The target is a protein from Mucilaginibacter annotated as a viral A-type inclusion protein, and the sequence used here may be a single domain of it.

Target sequence: MKKIWLAAFACLTVVACSNDKAEEKKLMDDILATHDKVMAAEDKAMTNKIVIDSLLKINQFIPLDSAAQKAAFKTQSANLNAADEAMENWMHKFDPEYKGKSHADVMQYLNNQKKQIMQIDSQLNSSIAQSSQVLSKYKK

The starting design is a minibinder of 66 residues: MKMLTPAEEVRRKAKSYLSAPMFLERTLKSFEMLLEENEVEGLSEEEKEELLEELRKAVEKYKKSQ

The site is mostly helical. One stretch of the target runs from Met28 to Ile50, and another runs from Asp84 to His92 before continuing into a loop that holds Phe94 and Pro96. Both mix hydrophobic side chains with acidic ones.

All structures and changes in binding described here are computed predictions, and none has been measured. Each step alters the binder and is compared with the parent, meaning the best design up to that point.

Step 1 changes methionine 3 to lysine, serine 16 to arginine and arginine 26 to leucine, and is predicted to destabilize the complex greatly. In the parent, Met3 rests on the target's Asp53 and Leu56, Ser16 lies against target Glu88, and Arg26 touches target Leu32 while forming a salt bridge with Asp36. The variant cannot be placed reliably on the target. Leucine cannot keep that salt bridge, and arginine may be too bulky at position 16, but the effects cannot be separated.

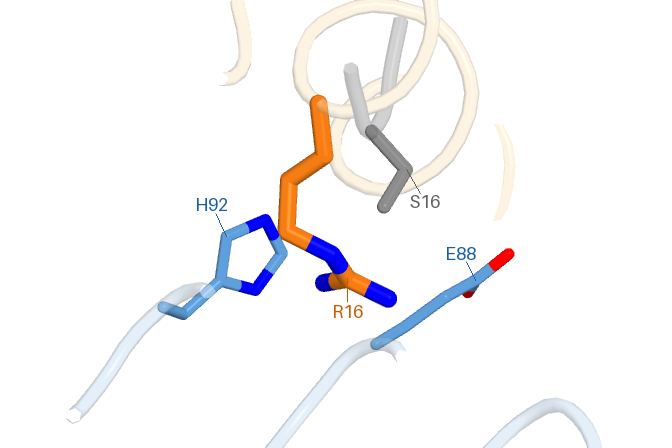
Serine 16 to arginine near target Glu88 and His92, overlaid on the parent's pose, with the old side chain in gray, the new one in orange and target residues in blue. Each close-up shows one of several predicted models, with close polar atoms joined by dashes; the text follows the consensus of the predictions, so the two can differ.

Step 2, phenylalanine 23 to proline, should lower affinity in silico. The binder's Phe23, on its second helix, nestles among the target's Leu32, His35, Trp90, Met91 and Phe94. No dependable pose emerges with proline, which probably leaves this largely hydrophobic pocket unfilled and may also disturb the helix.

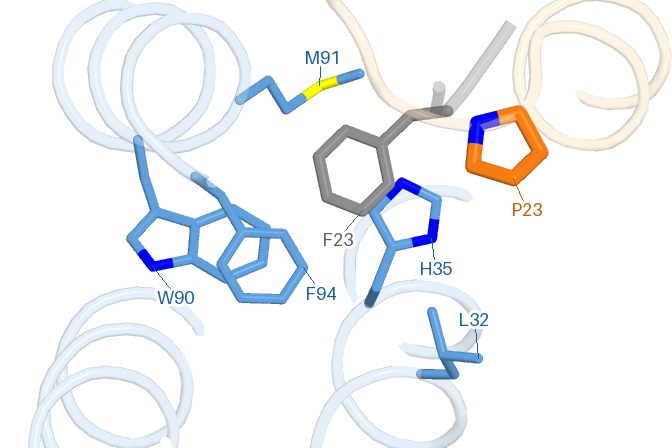
Phenylalanine 23 to proline, with target Leu32, His35, Trp90, Met91 and Phe94.

Step 3 changes methionine 33 to arginine, and predicted binding moves sharply upward. Met33, on the binder's second helix, has no lasting contact with the target, whereas arginine forms a salt bridge with target Asp43. The likely benefit is that an idle position now complements an acidic residue, one that also lies close to the binder's own negatively charged Glu37. This variant becomes the parent.

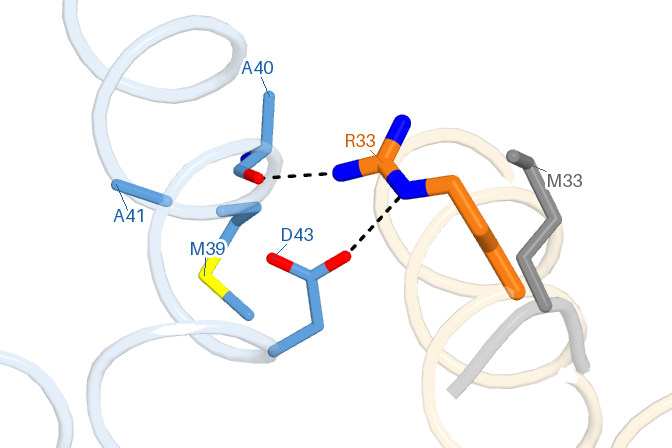
Methionine 33 to arginine, with target Met39, Ala40, Ala41 and Asp43.

Step 4 combines lysine 13 to arginine, alanine 20 to aspartate and arginine 26 to leucine, and the modelled complex is much less stable. The parent's Lys13 pairs with target Glu42 and Asp84, its loop residue Ala20 sits on target Met91, and its Arg26 meets target Leu32 and Asp36. The variant's placement is uncertain. A charge pressed against methionine and the loss of the Asp36 salt bridge are both plausible costs.

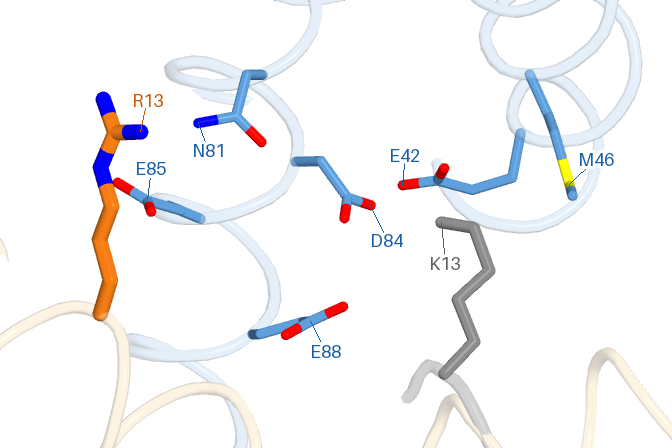
Lysine 13 to arginine, overlaid on the parent's pose, near target Glu42, Met46, Asp84 and Glu88.

Step 5 changes arginine 12 to tyrosine, lysine 13 to isoleucine and phenylalanine 23 to tyrosine, and is expected to lower affinity substantially. On the parent's first helix, Arg12 bridges to target Asp84 and Glu88, and Lys13 to target Glu42 and Asp84. The variant, which has no trustworthy pose, removes both positive charges and adds a hydroxyl to the ring that occupies the hydrophobic pocket. Any of these could contribute.

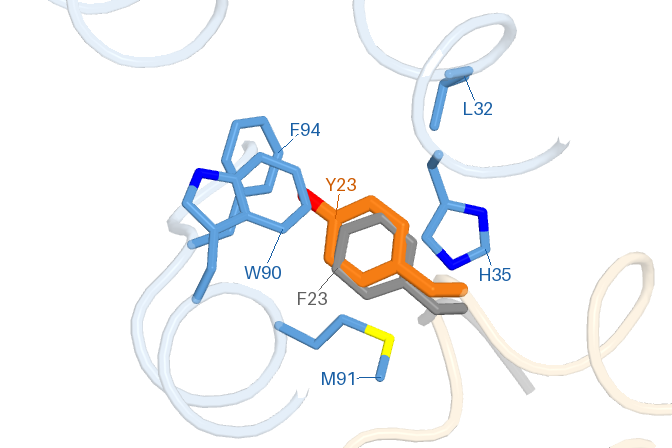
Phenylalanine 23 to tyrosine, overlaid on the parent's pose, among target Leu32, His35, Trp90, Met91 and Phe94.

Step 6, phenylalanine 23 to asparagine, sends computed binding steeply downward. Of the target's pocket residues, asparagine reaches only His35. The binder's Met22 shifts onto target His35 and Trp90 and leaves Pro96, apparently without making up the difference. Taken with the proline result, this suggests that the pocket needs a sizeable hydrophobic side chain.

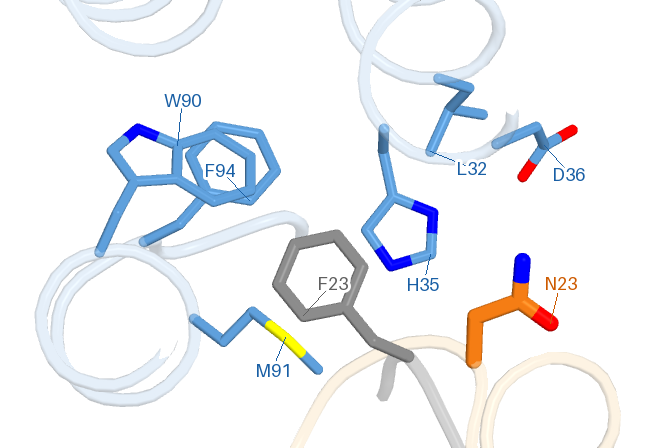
Phenylalanine 23 to asparagine, with target Leu32, His35, Trp90, Met91 and Phe94.

Step 7 changes methionine 3 to histidine, leucine 4 to lysine and asparagine 38 to phenylalanine, and is predicted to stabilize the complex. All are loop positions. The binder's His3 only grazes target Asp53, where methionine rests against it, and position 4 stays clear of the target before and after. Phe38 trades asparagine's hydrogen bond to target Thr47 for packing against Met46 and Thr47. The binder's Ala20 and Thr27 also gain contact with target His92 and Met91, respectively. The added packing may explain the gain, though no single change can take the credit. All three carry forward.

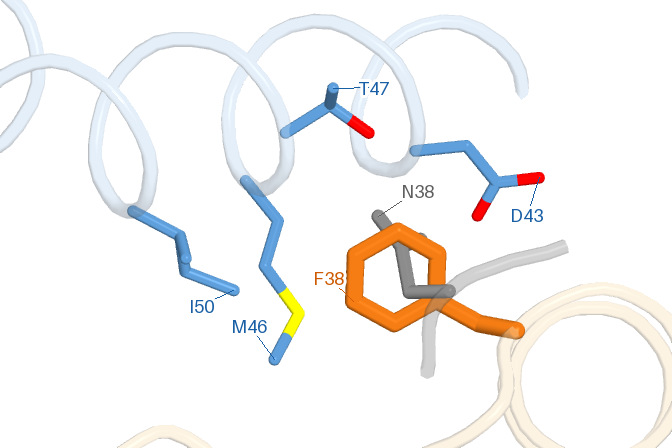
Asparagine 38 to phenylalanine, with target Asp43, Met46, Thr47 and Ile50.

Step 8, tyrosine 17 to phenylalanine, should lower affinity greatly in silico. Tyr17, on the binder's first helix, lies against target Met39 and Met91, while phenylalanine keeps only Met39. The backbone hydrogen bond between binder Ser16 and target His92 disappears, as do the contacts just gained by the binder's Ala20 and Thr27. The hydroxyl seems to help seat this region, although no hydrogen bond of its own to the target is evident.

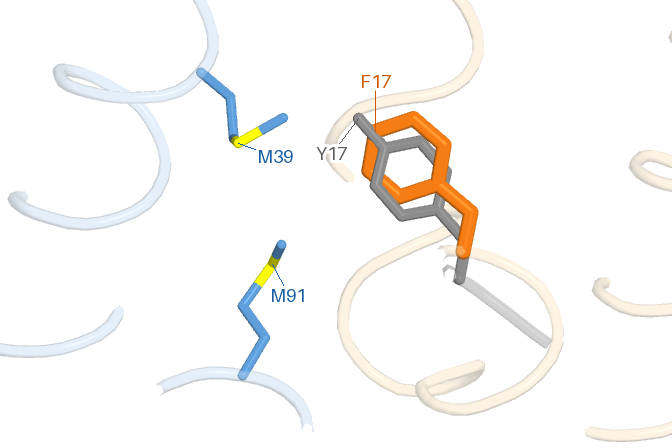
Tyrosine 17 to phenylalanine, with target Met39 and Met91.

Step 9 changes lysine 13 to histidine, and predicted binding falls a long way. The parent's lysine forms salt bridges with target Glu42 and Asp84, and the variant finds no convincing position. Histidine is shorter and mostly uncharged at neutral pH, so it probably lacks both the reach and the charge for this acidic patch.

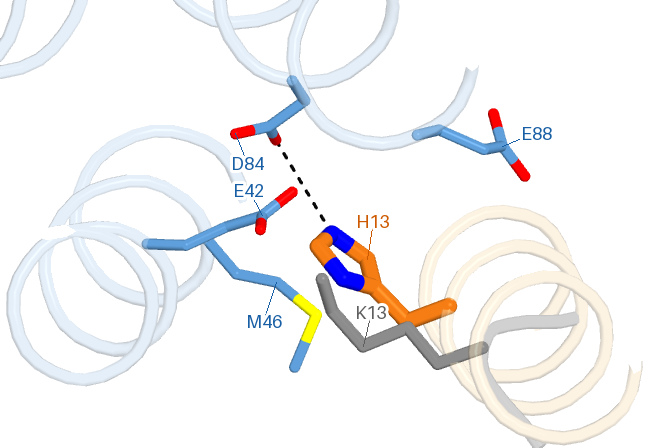
Lysine 13 to histidine, with target Glu42, Met46, Asp84 and Glu88.

Step 10, serine 30 to isoleucine, strongly destabilizes the modelled complex. Either side chain touches target Met39 from the second helix. Elsewhere, binder Arg33 adds packing against target Asp43, but the binder's Pro6, Lys13 and Ser16 lose contacts with the target's Ile50, Glu42 and Glu88, respectively. A bulkier, branched residue may nudge the first helix out of place, though the local contact does not explain so large a loss.

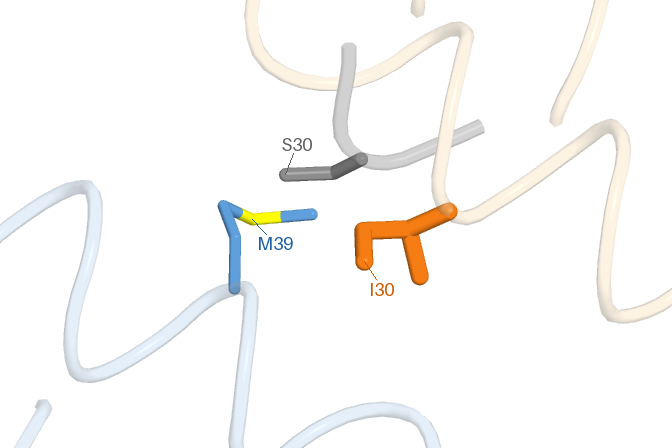
Serine 30 to isoleucine, with target Met39.

Step 11 changes lysine 13 to arginine, serine 16 to alanine and lysine 61 to glutamate, and is expected to reduce affinity markedly. The binder's Arg13 keeps the bridge to target Glu42 and reaches Asp43 and Met46, but gives up Asp84. Ala16 still touches target Glu88, without serine's hydrogen bonds to Glu88 and His92. Position 61, on the third helix, makes no stable target contact in either form. The redirected charge and missing hydrogen bonds are reasonable suspects, but neither is isolated.

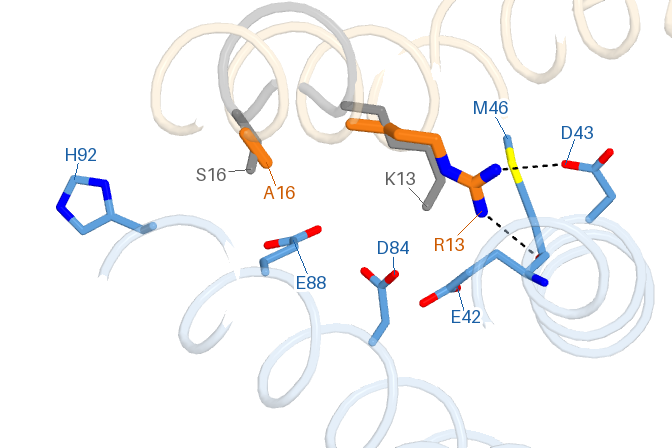
Lysine 13 to arginine and serine 16 to alanine, with target Glu42, Asp43, Met46, Asp84, Glu88 and His92.

Step 12 changes histidine 3 to lysine, methionine 22 to proline and phenylalanine 38 to threonine, and computed binding shows little movement either way. Position 3 loses its faint touch on target Asp53, and Pro22 keeps target Pro96 but not Phe94. Thr38 leaves target Met46, hydrogen bonds to Thr47 and lies against Thr47 and Ile50. Gains and losses may roughly cancel, and the parent is retained.

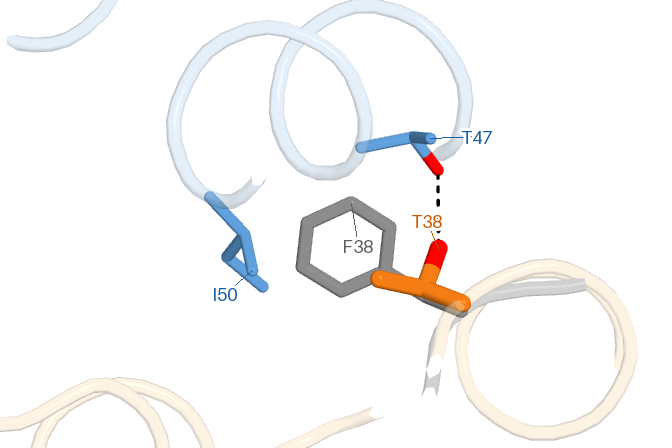
Phenylalanine 38 to threonine near target Thr47 and Ile50, with the parent overlaid on the variant's pose.

Step 13 combines arginine 12 to lysine, phenylalanine 23 to tyrosine and phenylalanine 38 to valine, and is predicted to destabilize the complex severely. In the parent, these positions engage the target's Asp84 and Glu88, its hydrophobic pocket, and its Met46 and Thr47, respectively. The variant's contacts cannot be assigned with confidence. Tyrosine 23 again accompanies a large loss, which hints that the pocket dislikes a hydroxyl, but other changes are present both times.

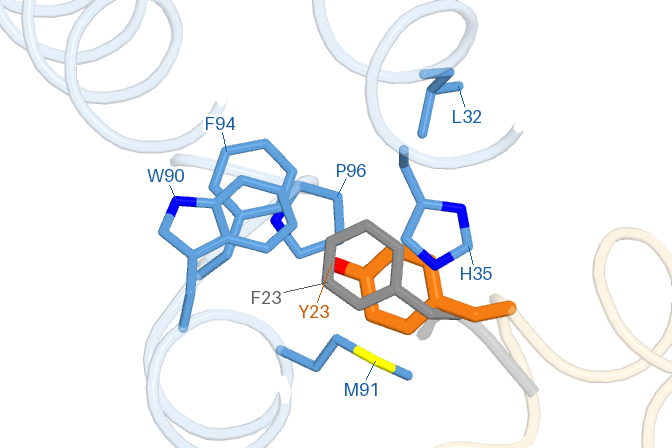
Phenylalanine 23 to tyrosine, with target Leu32, His35, Trp90, Met91, Phe94 and Pro96.

Step 14, arginine 26 to lysine, should cut affinity sharply in silico. Lysine preserves the salt bridge with target Asp36 and leans on that residue, but loses arginine's packing against Leu32 and His35. The binder's Tyr17 also comes away from target Met39. Charge alone appears insufficient here, perhaps because arginine's longer side chain and flat guanidinium group cover the rim of the pocket as well.

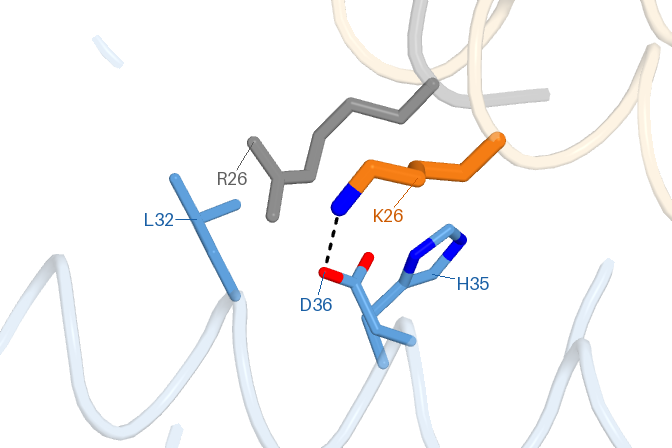
Arginine 26 to lysine, with target Leu32, His35 and Asp36.

Step 15 changes tyrosine 17 to arginine, alanine 20 to isoleucine and phenylalanine 23 to tryptophan, and predicted binding drops steeply. Each of the parent's residues touches target Met91, so the changes converge on one hydrophobic patch. No reliable pose results. A new charge and extra bulk are probably more than this region can accommodate.

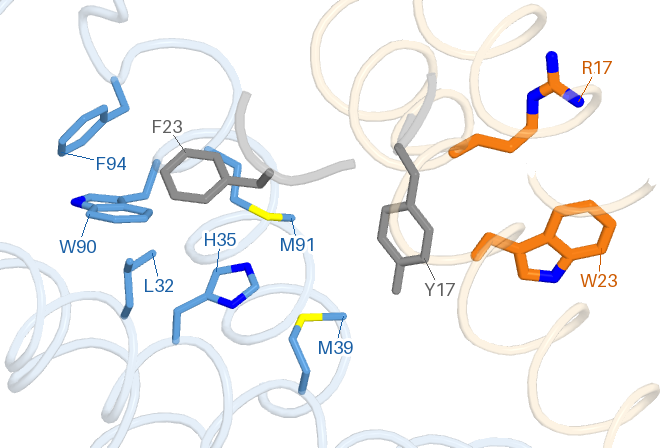
Phenylalanine 23 to tryptophan and tyrosine 17 to arginine, overlaid on the parent's pose, with target Leu32, His35, Met39, Trp90, Met91 and Phe94.

Step 16, methionine 22 to phenylalanine, stabilizes the modelled complex. Near the start of the binder's second helix, methionine contacts target Phe94 and Pro96. Phenylalanine keeps both and extends to Met28 and Leu32. The broader hydrophobic coverage seems to outweigh the loss of binder Pro6's contact with target Ile50 and of Lys13's bridge to target Glu42. The change is carried forward.

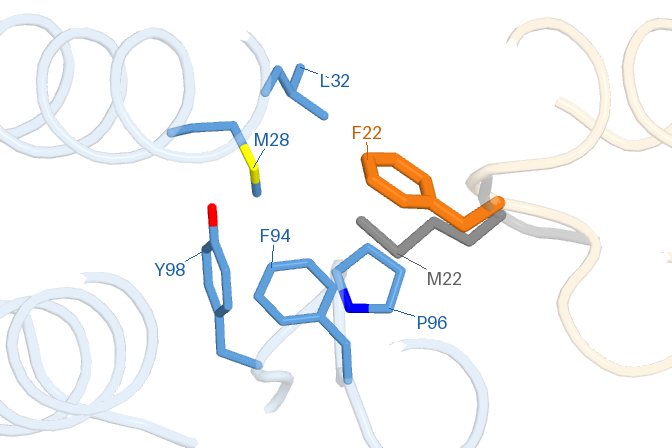
Methionine 22 to phenylalanine, with target Met28, Leu32, Phe94, Pro96 and Tyr98.

Step 17 changes arginine 12 to tyrosine, arginine 26 to lysine and serine 30 to arginine, and is expected to lower affinity greatly. Tyr12 merely brushes target Glu88, replacing salt bridges to Asp84 and Glu88, and Lys26 again holds target Asp36 without Leu32 or His35. Arg30 stays on target Met39, adding a hydrogen bond to its backbone and a salt bridge to Asp43. These additions apparently cannot offset the rest, including a lysine at position 26 that is costly even alone.

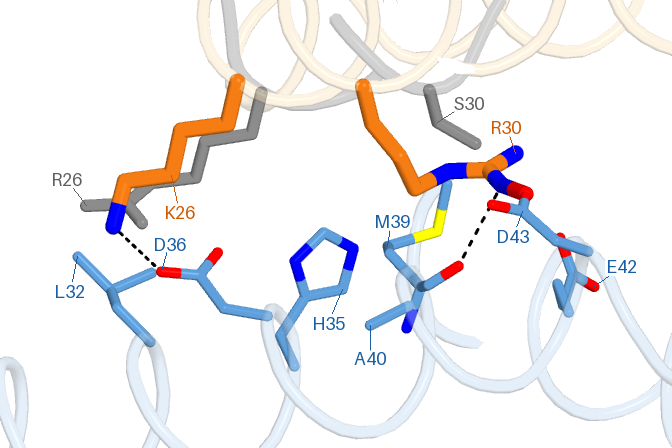
Arginine 26 to lysine and serine 30 to arginine, with target Leu32, His35, Asp36, Met39 and Asp43.

Step 18 changes lysine 13 to asparagine, threonine 27 to phenylalanine and phenylalanine 38 to tyrosine, and computed binding turns sharply downward. Asn13 touches target Met46 in place of the parent's salt bridges to Asp84 and Glu88. Phe27, on the second helix, keeps target Met39 but loses Met91, and Tyr38 no longer rests on target Asp43 and Thr47. The binder's Ser16 also loses hydrogen bonds to target Glu88 and His92. The missing charge fits the histidine result at position 13, though the larger side chains may share the blame.

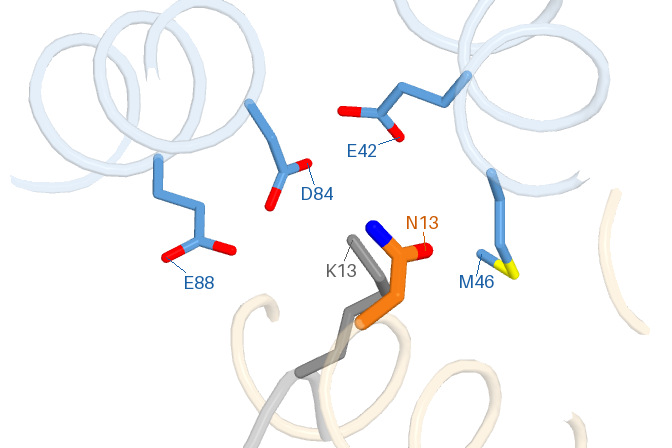
Lysine 13 to asparagine, with target Glu42, Met46, Asp84 and Glu88.

The best design overall is the variant from step 16. It carries methionine 3 to histidine, leucine 4 to lysine, methionine 22 to phenylalanine, methionine 33 to arginine and asparagine 38 to phenylalanine. Its interface is modelled with confidence, and it is predicted to bind far better than the start.

Final sequence: MKHKTPAEEVRRKAKSYLSAPFFLERTLKSFERLLEEFEVEGLSEEEKEELLEELRKAVEKYKKSQ

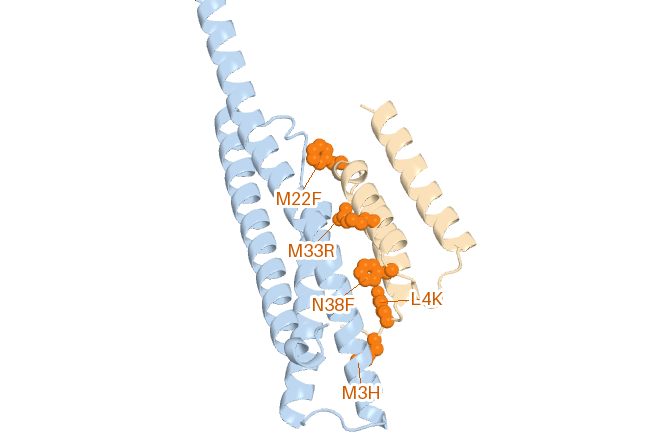
The whole final complex, with the target in pale blue, the binder in pale orange and the side chains that differ from the start as orange spheres.

The predictions favor a binder with a hydrophobic center flanked by positive charges. At the center, they prefer phenylalanine at position 23, in the pocket formed by target Leu32, His35, Trp90, Met91 and Phe94, and another at 22 to reach from target Met28 to Pro96. They also prefer tyrosine at 17, hydroxyl included, against target Met39 and Met91. The binder's nearby Ser16, Ala20, Thr27 and Ser30 are best left small, with Ser16 able to hydrogen bond, although only position 30 is tested alone.

Around that center, the predictions favor arginine at 12 and lysine at 13 facing target Asp84 and Glu88, arginine at 26 for target Asp36 and the pocket rim, and arginine at 33 for target Asp43. Support for the binder's Arg12 comes only from combined changes, as does support for Phe38, where threonine may also serve. They weigh against shrinking the side chain at 23, adding bulk at 30, removing charges that face the target's acids, and treating lysine and arginine, or tyrosine and phenylalanine, as interchangeable.